User: The target is a DUF370 domain-containing protein from Chloroflexota.

Target sequence: MATEFLHVGFSGYVDANSIVAILSPDSAPVRRMIREAEGQNRVVNMTYGRKTKAVIVHSTNHITLVALQPETIVNRWRSQRAEGLASE

Starting antibody Fv, with heavy (HC) and light (LC) chains each numbered sequentially: VH: QVQLVQSGAEVKKPGASVKVSCKASGYTLLFSEIHWVRQAPGQRLEWMGWITSLIDLTKYSQKFQGRVTITRDTSASTAYMELSSLRSEDTAVYYCAGVSLGPSSGTYDVYWGQGTLVTVSS VL: DIQMTQSPSTLSASVGDRVTITCRASQSVSNELAWYQQKPGKAPKLLIYDANKLQSGVPSRFSGSGSGTEFTLTISSLQPDDFATYYCQQDYSLTLTFGQGTKVEIK

Predicted structure:
């Protein structure tokens, strides 16, 4: 599958093909996962100093922290795919 | 309905190992995390460790570090806890607890297995 | 590890009484504190999470309060089903810990 990058705010891009889940950080279980992943160096922080609003879980067993809501990320991904399909 | 079903009671000699299984059934076959907690007779609940199912991270209580291994077989919807170098003070009921994210932001549910009695005696 | 200390260890009460159990953490756990109920021979049941949020299906007579290092579980009017042991548990640190428990008995 061709590599496809998804914009996740600011200068941040992730490999869209690696995304397993997009989660809100609002619950204790997800916060606990973030803390442990950070302690084991499995976090890519793409919030650029802003509040984490979503956690992207990757098939490579790491997570990306972003300052966009999960829905915003999904909408960008859908729009990007729609543009790709519309090209001749 | 979600259920966690644990393997049956075990009797072990000091120095042996035990491996307790915890199988999810019902609608939700995967949890975001699985915890292992034990309770010796008349004593408090004691957290042993956890595994996240999303990125396969584990963390163990310092007390059990080096003796406990928590693993997961996602194809079988089953988590395992193995405790080695058993001593008489390891006699306890061992519980698994699954944590699933709720439909509303900030909510979650916790489901407990029925417990597995492990008796360590010479 | 963060130490969790409950008081009292045992509490005698009658049906209808207001019951208060306290939990102290050795360092701040913010609001990341849960309360569990356990009856003999049964697995624990989650009552309260994030200090004051009532779990679905738990009666409204249960409430939680506090933050930082001091937390309280309150049962506004004790019912026969509420005689059990109660545990606080912090989930702020990377290693979770439970209090020693508070047994609520019939007076």
């Amino acid at each position: 599958m061709a590599t496809e990058f998804l914009h996740v705010g600011f200068s941040g891009y992730v490999d869209a093909n690696s995304i397993v889940a997009i989660l809100s950080p609002d619950s204790a279980p997800v916060r606990r996962m973030i803390r442990e992943a950070e302690g084991q160096n499995r976090v890519v922080n793409m919030t650029y100093g802003r509040k984490t609003k979503a956690v992207i879980v990757h098939s490579t067993n790491h997570i990306t922290l972003v300052a966009l809501q999960p829905e915003t990320i999904v909408n960008r991904w859908r729009s990007q795919r729609a543009e790709g399909l519309a090209s001749e | 309905q979600v259920q966690l079903v644990q393997s049956g009671a075990e009797v072990k000699k000091p120095g042996a190992s035990v491996k307790v299984s915890c199988k999810a059934s019902g609608y939700t076959l995967l949890f975001s995390e699985i915890h292992w907690v034990r309770q010796a007779p008349g004593q408090r609940l004691e957290w042993m460790g956890w595994i996240t199912s999303l990125i396969d991270l584990t963390k163990y209580s310092q007390k059990f570090q080096g003796r406990v291994t928590i693993t997961r077989d996602t194809s079988a919807s089953t988590a395992y806890m193995e405790l080695s170098s058993l001593r008489s003070e390891d006699t306890a009921v061992y519980y698994c607890a699954g944590v699933s994210l709720g439909p509303s932001s900030g909510t979650y549910d916790v489901y407990w297995g029925q417990g597995t009695l492990v008796t360590v005696s010479s | 590890d963060i130490q969790m200390t409950q008081s009292p260890s045992t509490l005698s009460a009658s049906v209808g009484d207001r019951v208060t159990i306290t939990c102290r953490a050795s360092q701040s756990v913010s609001n990341e504190l849960a309360w569990y109920q356990q009856k003999p021979g049964k697995a624990p049941k989650l009552l309260i999470y994030d200090a004051n949020k009532l779990q679905s299906g738990v009666p409204s007579r249960f409430s939680g309060s506090g933050s930082g290092t001091e937390f309280t579980l309150t049962i506004s009017s004790l019912q026969p089903d509420d005689f059990a042991t109660y545990y606080c548990q912090q989930d702020y640190s990377l290693t979770l810990t439970f209090g020693q428990g508070t047994k609520v008995e019939i007076k």

All structures and outcomes here are computed predictions, untested by experiment.

What happens to binding if we go with HC Y108R?

Model: Predicted binding gets much weaker. Y108, in CDR-H3, rests against target P29, and with arginine the model cannot place the antibody reliably. A positive charge may be unwelcome so close to target R31 and R32. The starting design remains the template.

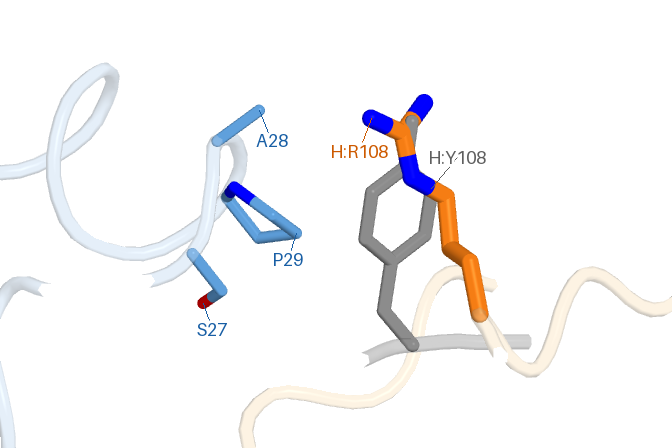
HC Y108R, overlaid on the earlier pose near target S27, A28 and P29, with the old side chain gray, the new one orange and target residues blue. The close-ups each come from a single predicted structure, whose polar contacts are dashed; the description keeps to bonds found in a majority of the models.

User: What happens when the binder carries LC D50T?

Model: Binding probably stays level. Threonine gives up this CDR-L2 aspartate's salt bridge to target R31, and LC D91 loses its backbone hydrogen bond to target R35. Neither seems essential here. The template stays.

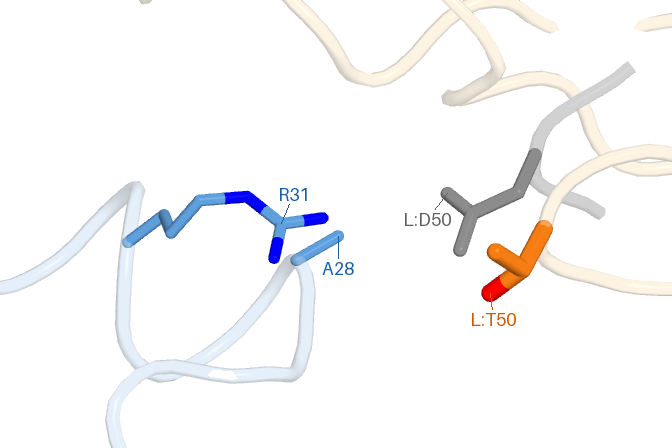
LC D50T beside target A28 and R31.

User: Should HC D56N be considered a downgrade?

Model: No, it is predicted to be a lateral move. D56, in CDR-H2, only grazes target R42 and N61, and asparagine still brushes N61. The charge apparently does little at this edge. The change is dropped.

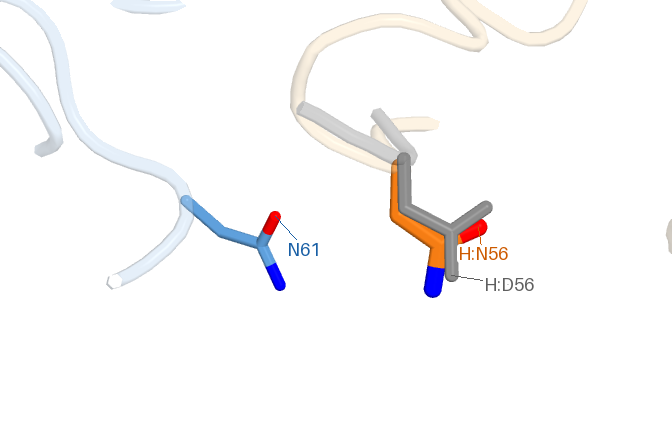
HC D56N beside target N61.

User: What if we go with HC S32T and HC Y108Q?

Model: Predicted binding is roughly unchanged. Threonine skims target P29 from CDR-H1 as serine does, and glutamine takes over the tyrosine's packing on that proline, while HC L101 loses target V30. Position 108 seems not to need a ring, at least in this pairing. Neither change is kept.

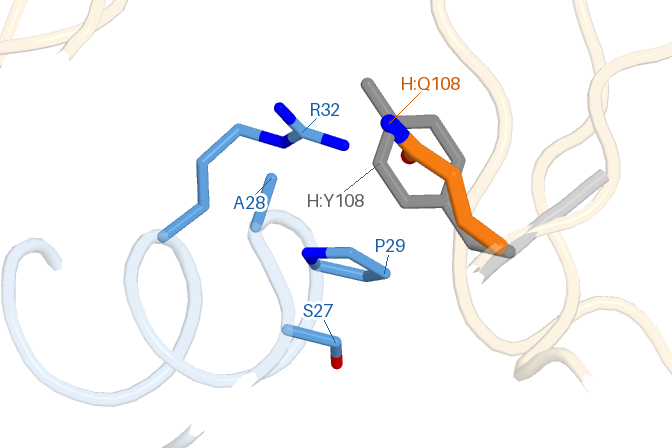
HC Y108Q near target S27, A28, P29 and R32.

User: How does binding respond to HC L101I?

Model: It probably holds steady. In CDR-H3, leucine covers target L23, P29 and V30. Isoleucine keeps L23 and V30 but leaves P29, while HC Y108 picks up target A28. Either shape appears to suit this nonpolar patch, and the template stands.

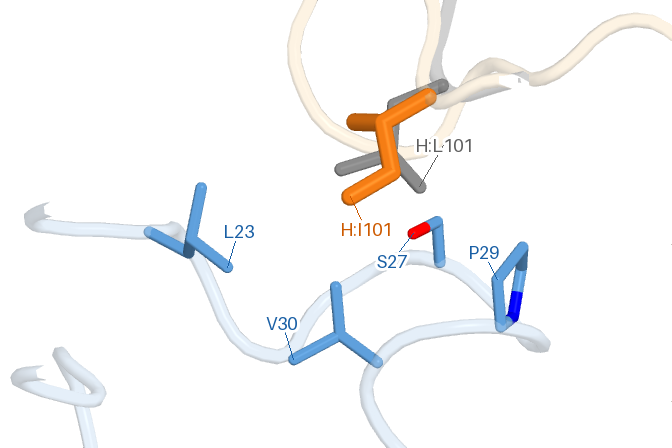
HC L101I near target L23, S27, P29 and V30.

User: Is HC V99L a downgrade from the template?

Model: No, the prediction is about even. Both side chains pack on target P29 from CDR-H3, so the extra carbon seems to add little. HC Y108 gains target A28, and LC L94 loses target E36. Valine stays.

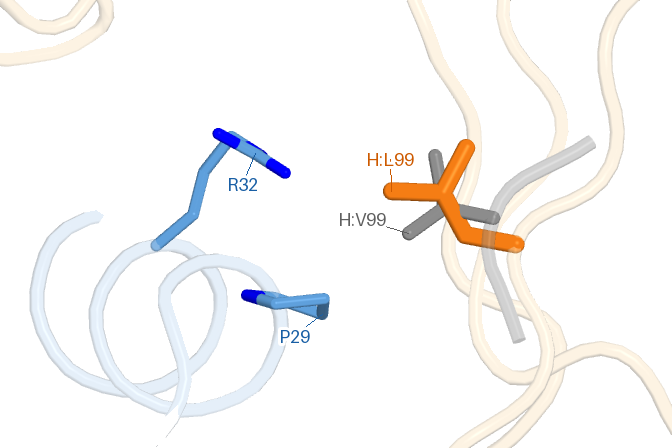
HC V99L near target P29 and R32.

User: What happens with HC I55L and LC E32D together?

Model: Nothing much, according to the model. In CDR-H2, leucine keeps the packing on target M33, N61 and I63 and the backbone hydrogen bond to R42, and adds H62. In CDR-L1, the shorter aspartate holds the salt bridge to target R31 but loses R35. LC D91's backbone hydrogen bond moves from target R35 to R32. Gains and losses may cancel, and the template is unchanged.

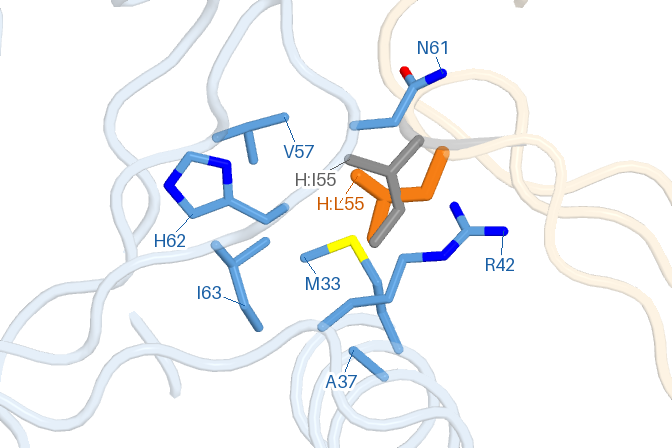
HC I55L among target M33, A37, R42, V57, N61, H62 and I63.

User: And when the binder carries HC K59N and HC Y108W?

Model: Binding probably deteriorates sharply, with no dependable pose. In the template, K59 of CDR-H2 lies against target E36, and Y108 against target P29. Shortening and neutralizing the lysine, enlarging the ring, or both could be responsible. Both are discarded.

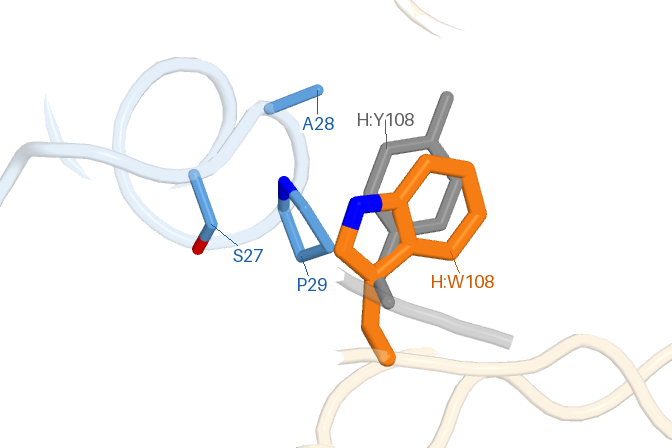
HC Y108W near target S27, A28 and P29.

User: Would HC T58I with HC Y108R be a downgrade?

Model: Yes, a large predicted one, and the binding geometry becomes uncertain. T58, in CDR-H2, has a backbone hydrogen bond to target Q40 in the template. Since Y108R alone loses heavily, this step says little about isoleucine. Neither is adopted.

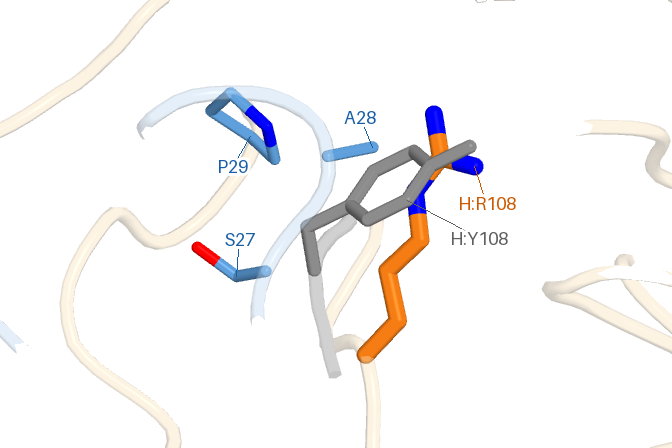
HC Y108R beside target S27, A28 and P29.

User: What if we go with HC Y108W alone?

Model: Predicted binding gets weaker, and the pose is again unreliable. Tryptophan may be too bulky for the place tyrosine fills against target P29. The drop is smaller than with HC K59N included, which suggests that losing the lysine adds harm. Tyrosine stays.

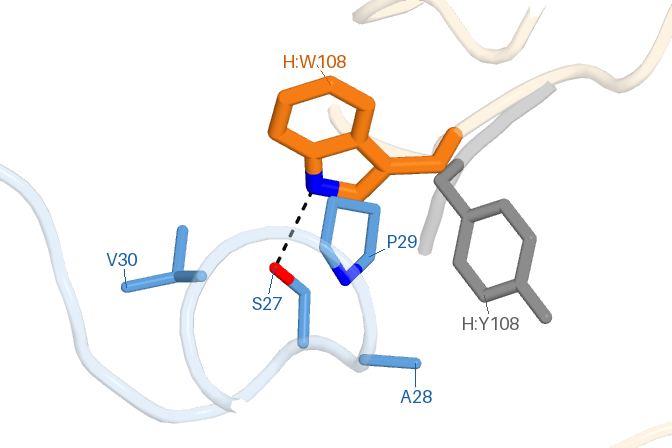
HC Y108W near target S27, A28, P29 and V30.

User: What happens when the binder carries HC T52Q, LC D50E and LC L94K?

Model: Binding probably falls steeply, and no trustworthy pose emerges. In the template, T52 of CDR-H2 grazes target M33, D50 pairs with target R31, and L94 of CDR-L3 packs on target R35 and E36. Lysine might be repelled by R35, but no change is isolated. All are dropped.

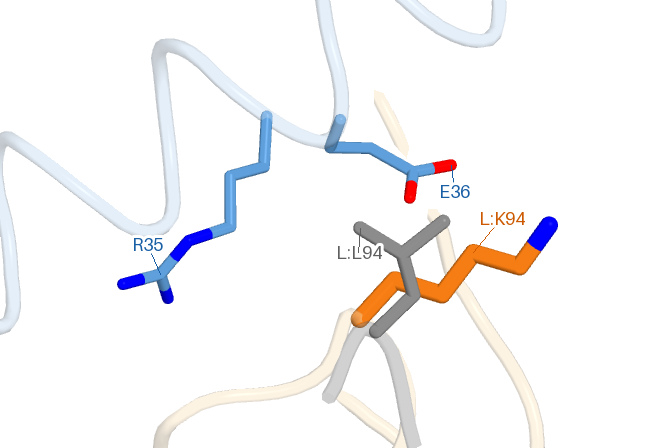
LC L94K, overlaid on the earlier pose beside target R35 and E36.

User: Is the combination of HC F31H, HC I55L and HC P103L a downgrade?

Model: No, a predicted upgrade, and it becomes the template. L55 keeps the isoleucine's contacts and also reaches target V57, extending the nonpolar packing. Positions 31 in CDR-H1 and 103 in CDR-H3 have no stable target contact before or after. HC T58 loses its bond to target Q40, and LC L94 loses target E36. I55L was level when paired with LC E32D, so it cannot simply take the credit. Replacing the proline might also let the loop settle differently.

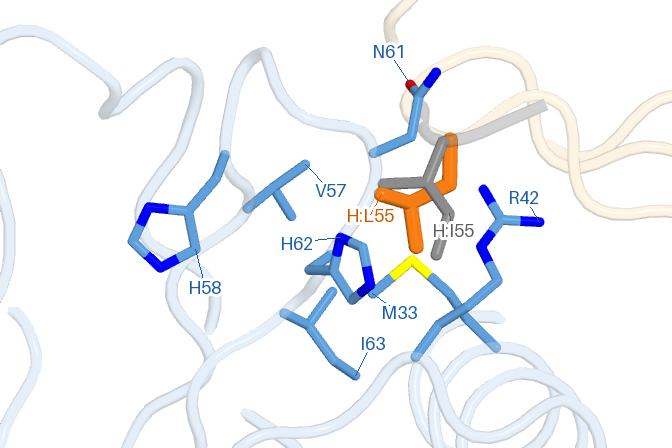
HC I55L among target M33, R42, V57, H58, N61, H62 and I63.

User: What does HC G102R do to binding?

Model: It weakens in the prediction. Neither residue holds a contact with the target, so contacts don't explain this. CDR-H3 may need glycine's flexibility, or the charge may be unfavorable near an arginine-rich surface. Glycine stays.

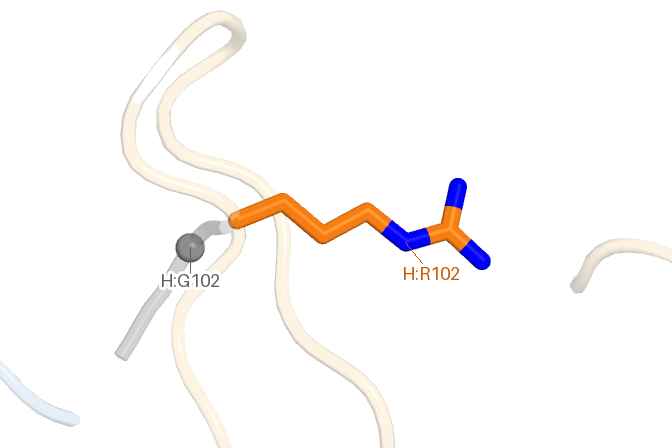
HC G102R, with no target residue close enough to be drawn.

User: What happens when the binder carries LC E32Q?

Model: Binding probably improves, and this becomes the template. The glutamate's salt bridge to target R31 turns into a hydrogen bond from glutamine, which has similar reach. One possible reason is that a neutral amide costs less to strip of water while still engaging the arginine.

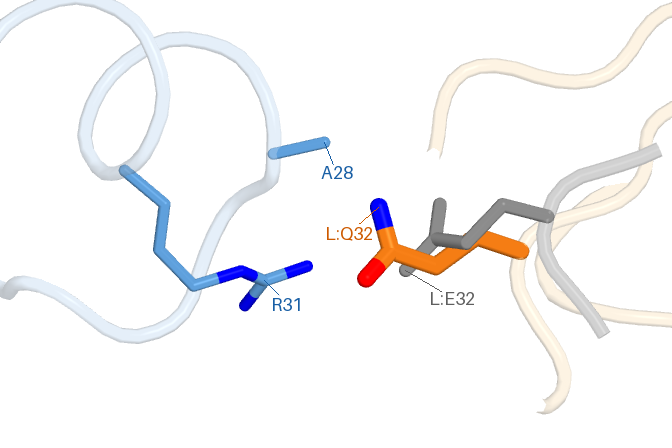
LC E32Q beside target A28 and R31.

User: Should HC T52N with HC S53T count as a downgrade?

Model: No, the model favors it, and both changes join the template. T52 by now packs on target M33, and asparagine does too, while position 53 stays off the target. HC L57 trades target R42 for M33. CDR-H2 may fit more snugly around the methionine, though the two changes' effects cannot be separated.

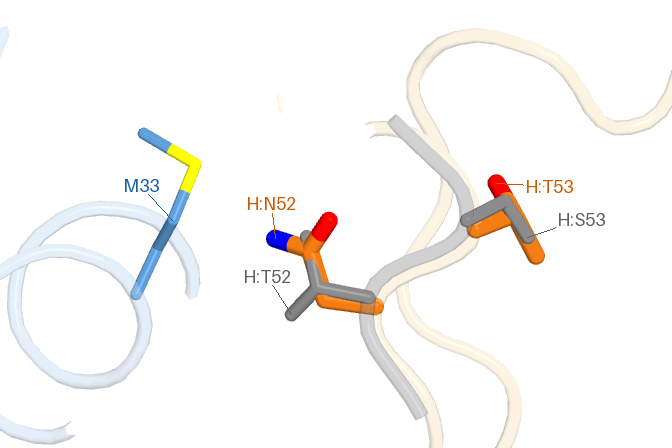
HC T52N and HC S53T near target M33.

User: What if we go with HC S105P and LC V29I?

Model: Predicted binding is about the same. HC S105 in CDR-H3 no longer has its initial hydrogen bond to target D26, and neither position engages the target steadily before or after these changes. The template stays.

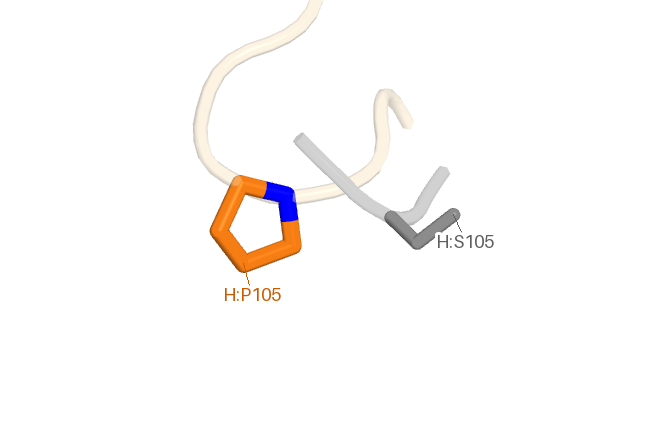
HC S105P, with the old binder overlaid on the new pose and no target residue close enough to be drawn.

User: How does the binder fare with HC L54A, HC L55F and HC K59L?

Model: Binding probably deteriorates greatly, and the model finds no convincing pose. In the template, L54 packs on target V57, L55 sits among target M33, V57, N61 and I63, and K59 forms a salt bridge with target E36. Alanine removes bulk, phenylalanine may crowd its site, and leucine cannot pair with an acid. Any of these could contribute, and none is kept.

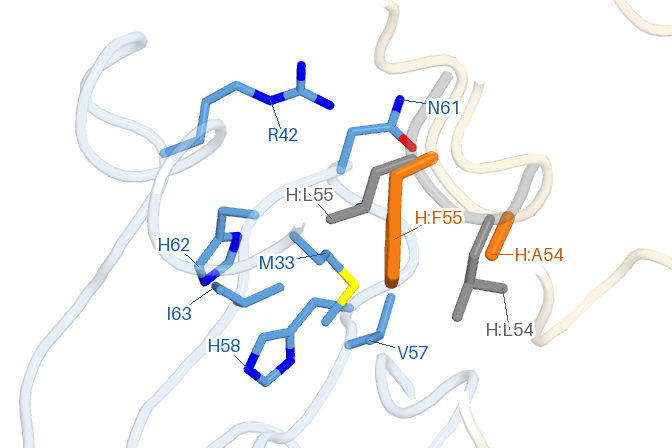
HC L55F and HC L54A, overlaid on the earlier pose near target M33, R42, V57, H58, N61, H62 and I63.

User: Which design comes out best, and what does this target want?

Model: The best carries HC F31H, T52N, S53T, I55L and P103L, plus LC E32Q. It is predicted to bind far better than the start, with a confidently modelled interface.

Its sequence is: VH: QVQLVQSGAEVKKPGASVKVSCKASGYTLLHSEIHWVRQAPGQRLEWMGWINTLLDLTKYSQKFQGRVTITRDTSASTAYMELSSLRSEDTAVYYCAGVSLGLSSGTYDVYWGQGTLVTVSS VL: DIQMTQSPSTLSASVGDRVTITCRASQSVSNQLAWYQQKPGKAPKLLIYDANKLQSGVPSRFSGSGSGTEFTLTISSLQPDDFATYYCQQDYSLTLTFGQGTKVEIK

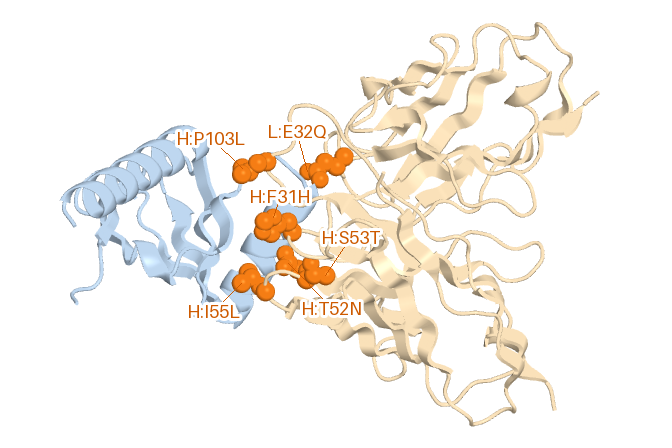
The final complex, with the target pale blue, the binder pale orange and side chains that differ from the start as orange spheres.

The predictions favor aliphatic side chains over the target's nonpolar patches. HC L54, L55 and L57 together cover target M33, A37, V57 and I63, with HC N52 also against M33. HC V99 and L101 cover target P29 and V30, and in this final model HC L103 reaches target L23 and P70.

On the target's charged helix, they favor specific partners. Target R32 pairs with HC E33 and is flanked by HC W50, LC L94 and LC L96, while target E36 pairs with HC K59. LC D91 and Y92 add backbone hydrogen bonds to target R32 and R35. For target R31, neutral glutamine at LC 32 is preferred to glutamate, so more salt bridges are not automatically better.

The predictions argue against arginine at HC 102 or 108 and tryptophan at HC 108. Replacing HC K59, putting lysine at LC 94 and resizing HC L54 and L55 also look risky, though those changes appear only in combinations.